Client: The surface this binder covers on the ribosomal silencing factor RsfS spans strands, loops and a helical stretch, mixing aromatic and acidic side chains.

The target is: MQERIDNIVKILDDKKADFIETFDMQNKDYFVKFVVIATTMGERHALSLLDDLKTNLKNKGEEFLNIESSEEWTAIDLGDILIHLMSENYRQKYNIEDFLKTLNKDNKF

The starting minibinder is: SKKEEKEFYGSPENQDMLKIIFNKLNKILRGESDEPLTDEEIEVAKKARSLQGEEASLIAPLVSIMFLRYLRSLQ

Computed backbone of the complex, before any changes:
Amino acid sequence: MQERIDNIVKILDDKKADFIETFDMQNKDYFVKFVVIATTMGERHALSLLDDLKTNLKNKGEEFLNIESSEEWTAIDLGDILIHLMSENYRQKYNIEDFLKTLNKDNKF
Amino acid sequence: SKKEEKEFYGSPENQDMLKIIFNKLNKILRGESDEPLTDEEIEVAKKARSLQGEEASLIAPLVSIMFLRYLRSLQ
């Protein structure tokens, strides 16, 4: 697991995603084991990161189960790992970090 | 449309339903429940999946990813 997370973080960092954070959800009631969140500068940057993730991670045996992409938010489902690529505006607006940190309290929105 | 998003996500009933769907899918996908989504829950999940613009709530992309996995499990 840690090697897979390190690969994702390196790809994101090499392409200058900001504020890359990793959340261990293994002790929480959540459908994935790890979440990686990064801030993007815009839609073109997010799509470039997605392309790099696909190219590098598929060669290492990762299966991309689902990808949901919008102008300011891209979610990438690798099964045990969920990646969120978000604009700074959306990241501040939704504060997904707080959601993930507090999830274990009552398992609710 | 932005108007449709505001009407959908501005509804307390839709917000409550999305929370119910998230919690059910989270249990189903972890193998902790066999309770299926109801027809109404499926329609709300489909709507949230189609309305993921600027006005969408945080729950929409999460439910969308979870819902796609749920649909695969039915096949």
């Amino acid at each position: 697991m840690q090697e897979r997370i390190d690969n994702i973080v390196k790809i994101l960092d090499d392409k200058k995603a900001d504020f890359i954070e990793t959340f261990d959800m293994q002790n929480k009631d959540y459908f994935v084991k790890f979440v990686v969140i990064a801030t993007t500068m815009g839609e073109r940057h997010a799509l470039s990161l997605l392309d790099d993730l696909k190219t590098n991670l598929k060669n290492k045996g990762e299966e991309f189960l689902n990808i949901e992409s919008s102008e300011e938010w891209t979610a990438i489902d690798l099964g045990d790992i969920l990646i969120h690529l978000m604009s700074e505006n959306y990241r501040q607006k939704y504060n997904i970090e707080d959601f993930l940190k507090t999830l274990n309290k009552d398992n609710k929105f | 449309s932005k108007k449709e998003e505001k009407e959908f996500y501005g509804s307390p009933e839709n917000q409550d339903m999305l929370k119910i769907i998230f919690n059910k899918l989270n249990k189903i996908l972890r193998g902790e429940s066999d309770e299926p989504l109801t027809d109404e829950e499926i329609e709300v999940a489909k709507k949230a999946r189609s309305l993921q613009g600027e006005e969408a709530s945080l729950i929409a992309p999460l439910v969308s990813i979870m819902f796609l996995r749920y649909l695969r499990s039915l096949q």

How should I read each round?

Consultant: As one substitution compared with the incumbent, the best design so far. All structures and binding effects here are inferred by computation, not observed in experiments.

Client: Round 1 is R30->P, in binder helix 2. The arginine lies against target D29, Y30 and F31, forming a salt bridge with D29. What happens?

Consultant: Predicted affinity falls sharply, and the variant cannot be placed on the target with confidence. Proline removes the charge and may also distort the helix, so either could be responsible. The starting design stays.

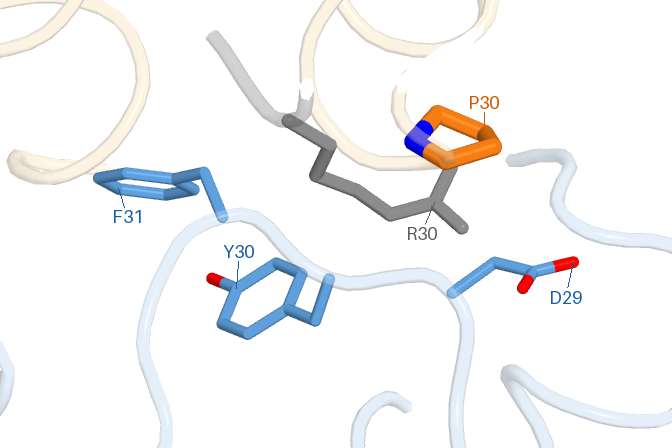
R30->P is laid onto the earlier pose beside target D29, Y30 and F31, with the old side chain gray, the new one orange and target residues blue. Here and below, any dashes link polar atoms that lie close in one sampled model; only those that persist from model to model count as bonds in the text.

Client: Round 2 replaces the same arginine, with the same partners, through R30->K.

Consultant: Predicted binding is essentially unchanged, so arginine stays. Lysine also pairs with target D29 and rests on Y30 and F31, while binder N26 gains a hydrogen bond to D29 and binder E32 comes near that like charge. Either long, positive side chain seems to serve.

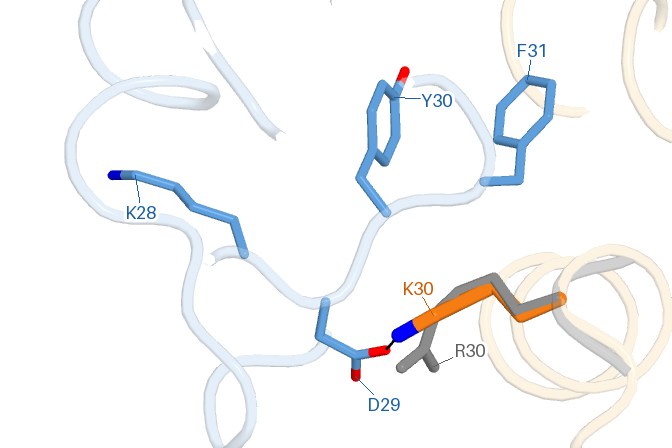
R30->K is shown with target K28, D29, Y30 and F31.

Client: Round 3 is K46->E in binder helix 3, where the lysine has no lasting contact with the target.

Consultant: Predicted affinity holds about level, and the substitution is left behind. Glutamate finds no partner either, which probably explains why the charge reversal is tolerated, although binder S64 loses its hydrogen bond to target E68.

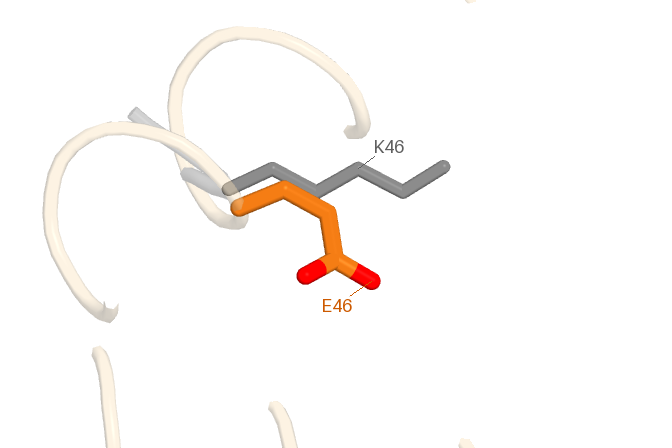
K46->E is shown with no target residue close enough to draw.

Client: And round 4, D39->E? That helix 3 aspartate also lacks a steady target partner.

Consultant: There is no real change in predicted binding, and the incumbent stands. Glutamate keeps the charge and remains out of contact. Elsewhere, binder N23 meets target K108, to no evident benefit.

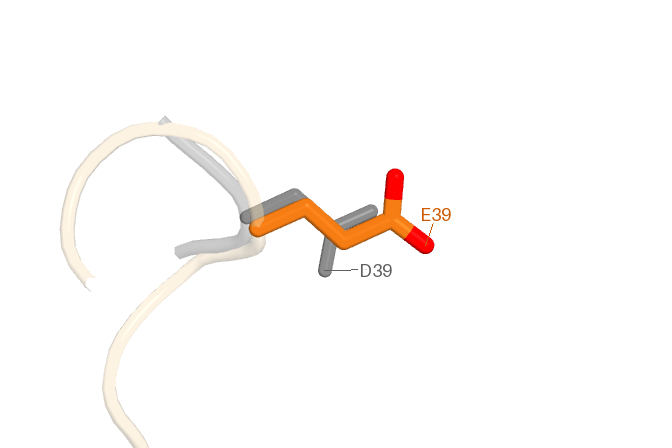
D39->E appears without any nearby target residue.

Client: Round 5 is P61->I, in binder helix 4. The proline sits against target W73.

Consultant: This variant is predicted to bind more tightly and becomes the incumbent. Isoleucine touches both W73 and Y94 of the target, so its branched hydrocarbon probably fills the space by those rings better. The gain comes despite lost hydrogen bonds from binder Q52 and S64 to target E68, and from the binder's E54 backbone to target Y90.

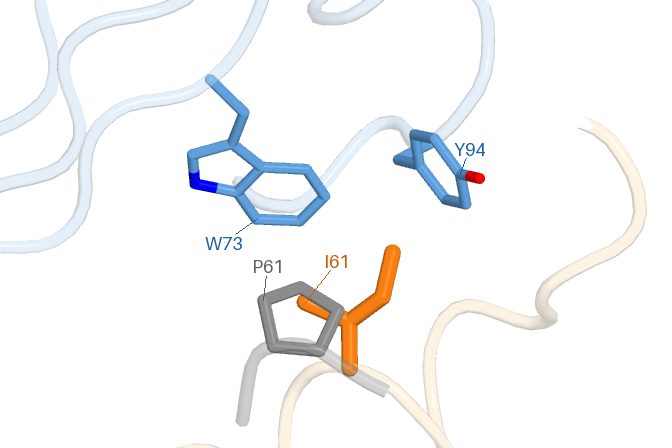
P61->I is shown with target W73 and Y94.

Client: Round 6 is Q52->M, in the binder loop before helix 4. The glutamine now has no stable target contact.

Consultant: Predicted affinity rises, and M52 is carried forward with I61. Methionine makes no stable contact either, so its own interactions do not explain the gain. The hydrogen bond from binder S64 to target E68 returns, which may reflect an indirect effect.

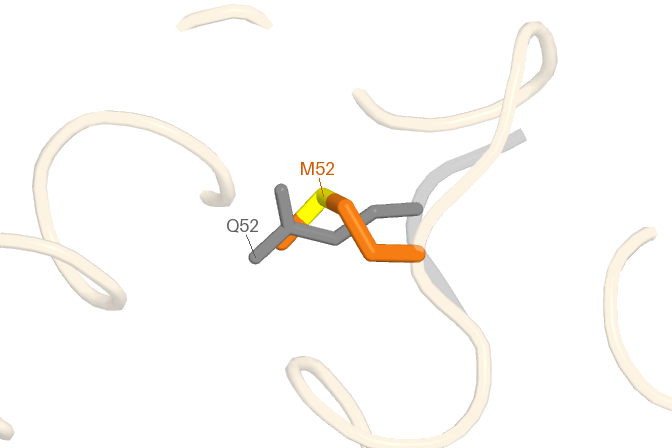
Q52->M is shown with no target residue in drawing range.

Client: What about round 7, I65->Y? This helix 4 isoleucine nestles against target F31, A75 and L82.

Consultant: Predicted binding is reduced, so isoleucine stays. Tyrosine keeps target A75 but trades F31 and L82 for E68 and H84. Among other shifts, hydrogen bonds vanish between binder S64 and target E68, and between binder N26 and the target's D29 backbone. The large, polar-tipped ring probably fits this hydrophobic spot poorly.

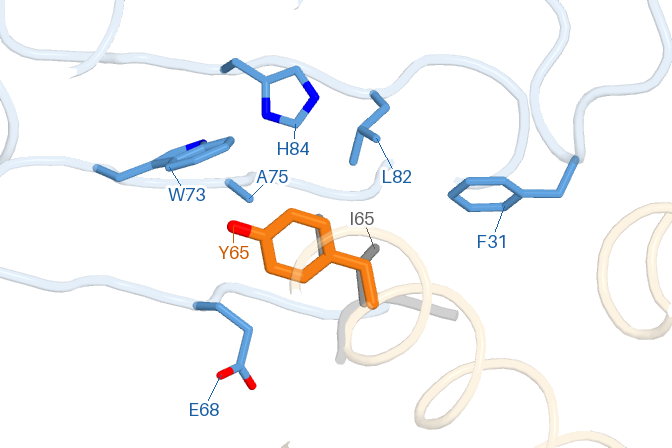
I65->Y is shown among target F31, E68, W73, A75, L82 and H84.

Client: Round 8 repeats R30->K on the present incumbent, where arginine still pairs with target D29 and touches Y30 and F31.

Consultant: Again predicted affinity hardly moves, and arginine is retained. Lysine preserves the salt bridge and the aromatic contacts, which likely makes the two interchangeable. Binder N26 gains a hydrogen bond to target D29, while binder I65 loses touch with target F31.

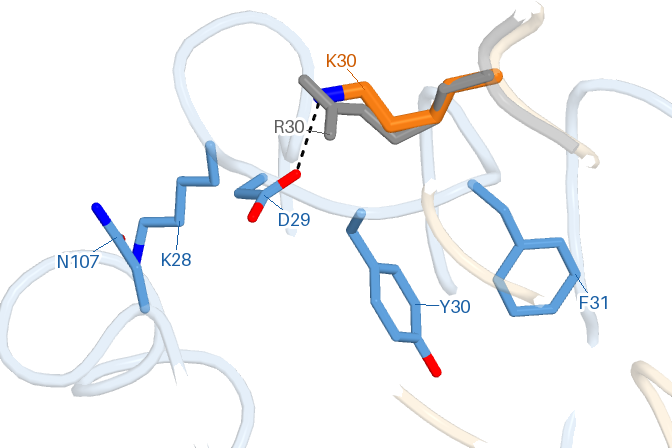
R30->K is shown near target K28, D29, Y30, F31 and N107.

Client: Round 9 is I65->P, replacing the isoleucine that contacts target F31, A75 and L82.

Consultant: Predicted binding is improved, and P65 joins the incumbent. Proline lies against target W73 and L82. Binder M52 and S64 now reach W73 too, while binder L58 lets go of target I96 and F99. Proline often disrupts helices, but here its compact ring may let the neighbouring residues settle around the tryptophan. Limited room would also account for the tyrosine result.

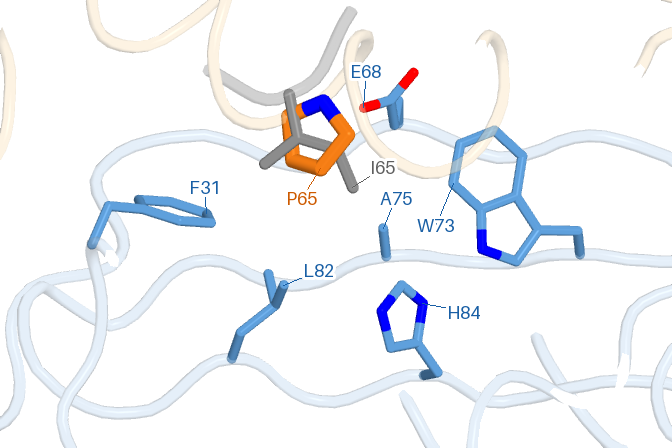
I65->P is shown among target F31, E68, W73, A75, L82 and H84.

Client: Round 10 is N23->M, in binder helix 2. The asparagine only grazes target F109.

Consultant: The variant is predicted to bind about as well, and is not kept. Methionine finds no steady partner, so its extra hydrophobic surface apparently goes unused.

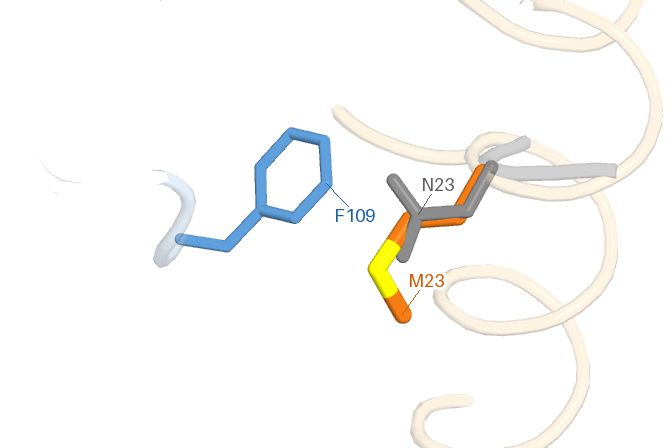
N23->M is shown beside target F109.

Client: Round 11 is R72->F, in binder helix 4. The arginine forms a salt bridge with target E63, leans on target L65 and hydrogen-bonds to its backbone.

Consultant: Predicted binding is about the same, and arginine remains. Phenylalanine holds none of those contacts. Their loss has no clear cost, perhaps because polar interactions at the edge of an interface compete with water.

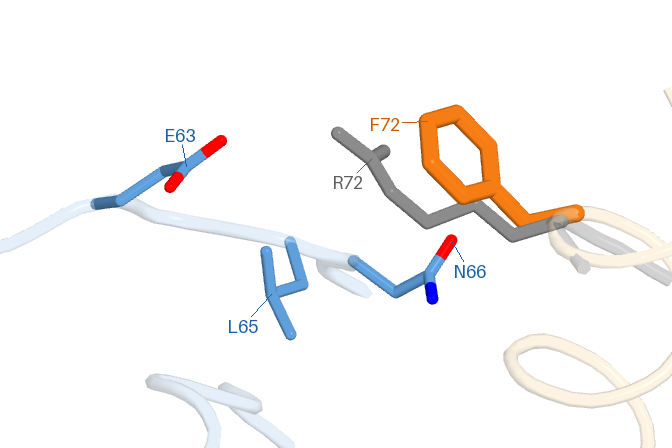
R72->F is shown with target E63, L65 and N66.

Client: In round 12, K19->Y replaces a helix 2 lysine resting on target F109.

Consultant: Predicted affinity stays roughly where it is, as does the incumbent. Tyrosine rests on the same residue, and its ring seems to offer no more than the hydrocarbon stem of lysine.

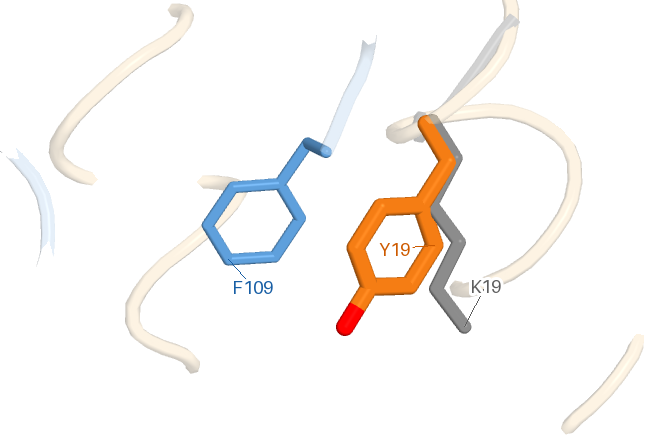
K19->Y is shown next to target F109.

Client: Round 13 is F22->I. This helix 2 phenylalanine touches target Y30, F99 and F109.

Consultant: It makes little difference to predicted binding, and F22 stays. Isoleucine reaches only target F109. Binder N23 and N26 pick up contact with that ring as binder K19, I59 and L62 lose it, so rearranged packing may compensate for the smaller side chain.

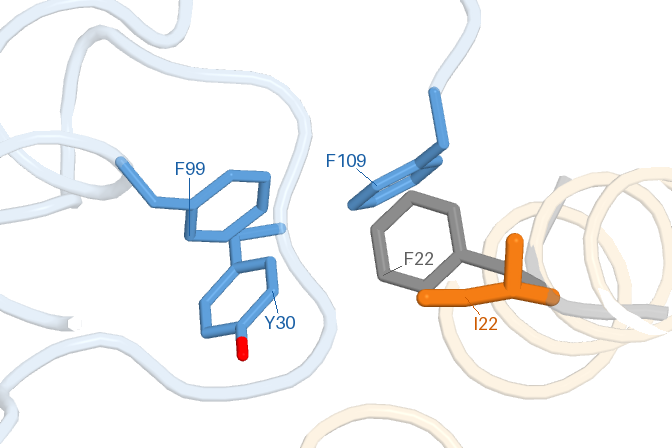
F22->I is shown with target Y30, F99 and F109.

Client: Round 14 is R69->Y, in binder helix 4. The arginine contacts target F31, L65 and G79, with a salt bridge to D77 and a hydrogen bond to the G79 backbone.

Consultant: That design is predicted to bind more weakly and is set aside. Tyrosine retains only target L65, and a new contact between binder I61 and target Y90 does not make up the difference. Arginine's reach, charge and hydrogen-bond donors probably suit this acidic site in a way a neutral ring cannot.

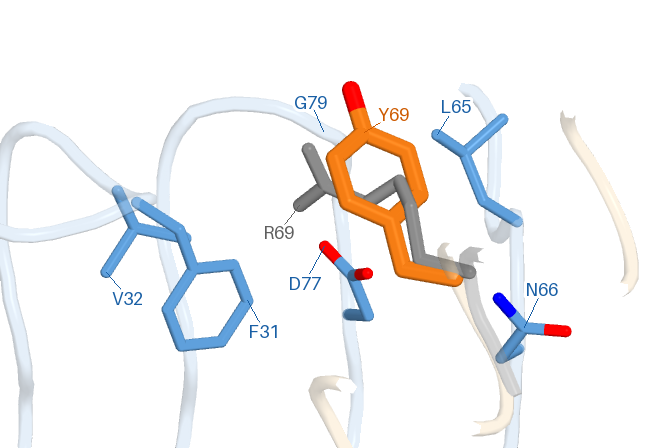
R69->Y is shown with target F31, V32, L65, N66, D77 and G79.

Client: Round 15 is A56->S, in the binder loop. The alanine's backbone hydrogen-bonds to target Y94.

Consultant: Predicted binding is effectively unchanged, so alanine is kept. Serine makes the same bond, presumably because either small side chain leaves the backbone in place.

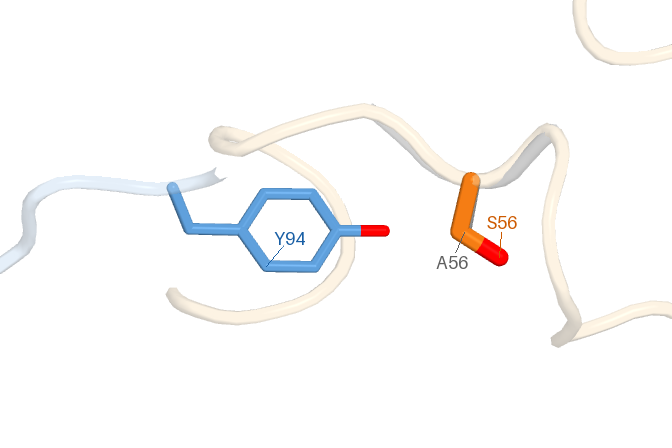
A56->S is shown beside target Y94.

Client: Round 16 is N23->F, at the asparagine that just brushes target F109.

Consultant: No appreciable shift in predicted affinity follows, and N23 remains. Phenylalanine does lie against target N107 and F109. Those residues are at the end of the chain, which may be too mobile to reward added packing. That would fit the methionine result too.

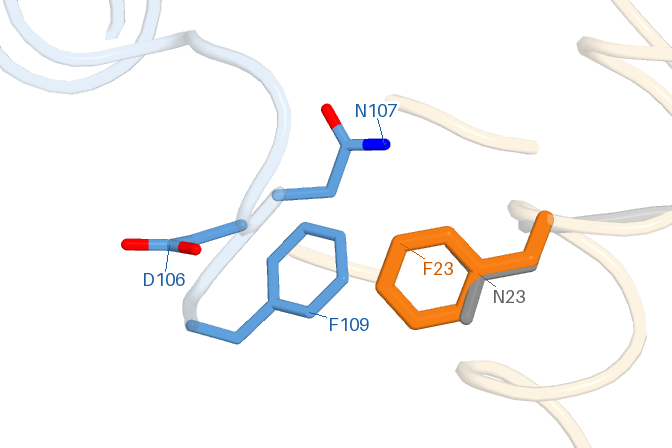
N23->F is shown with target D106, N107 and F109.

Client: Which design comes out best overall?

Consultant: The one carrying Q52->M/P61->I/I65->P. It is predicted to bind far more tightly than the start, and its interface is modelled with confidence.

Its sequence is: SKKEEKEFYGSPENQDMLKIIFNKLNKILRGESDEPLTDEEIEVAKKARSLMGEEASLIAILVSPMFLRYLRSLQ

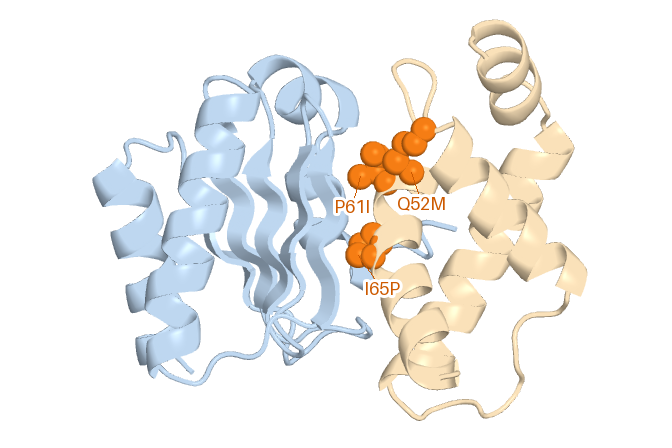
The whole final complex shows the target in pale blue and the binder in pale orange, with side chains that differ from the start as orange spheres.

Client: So what does this target want from a binder?

Consultant: The predictions favor close hydrophobic packing around target W73, Y94 and L82, supplied by a branched isoleucine at binder position 61 and a compact proline at 65. They also favor methionine at binder 52, which touches W73 in the final design, although its benefit appears before that contact does.

Around this core, they favor positive side chains facing the target's aspartates: arginine at binder 69 for D77, and arginine or lysine at binder 30 for D29. Not every salt bridge counts equally, since the one from binder R72 appears dispensable. Binder positions 19, 22, 23, 39, 46 and 56 tolerate the substitutions tried without gaining from them. The predictions argue against tyrosine at binder 65 or 69, and against proline at 30.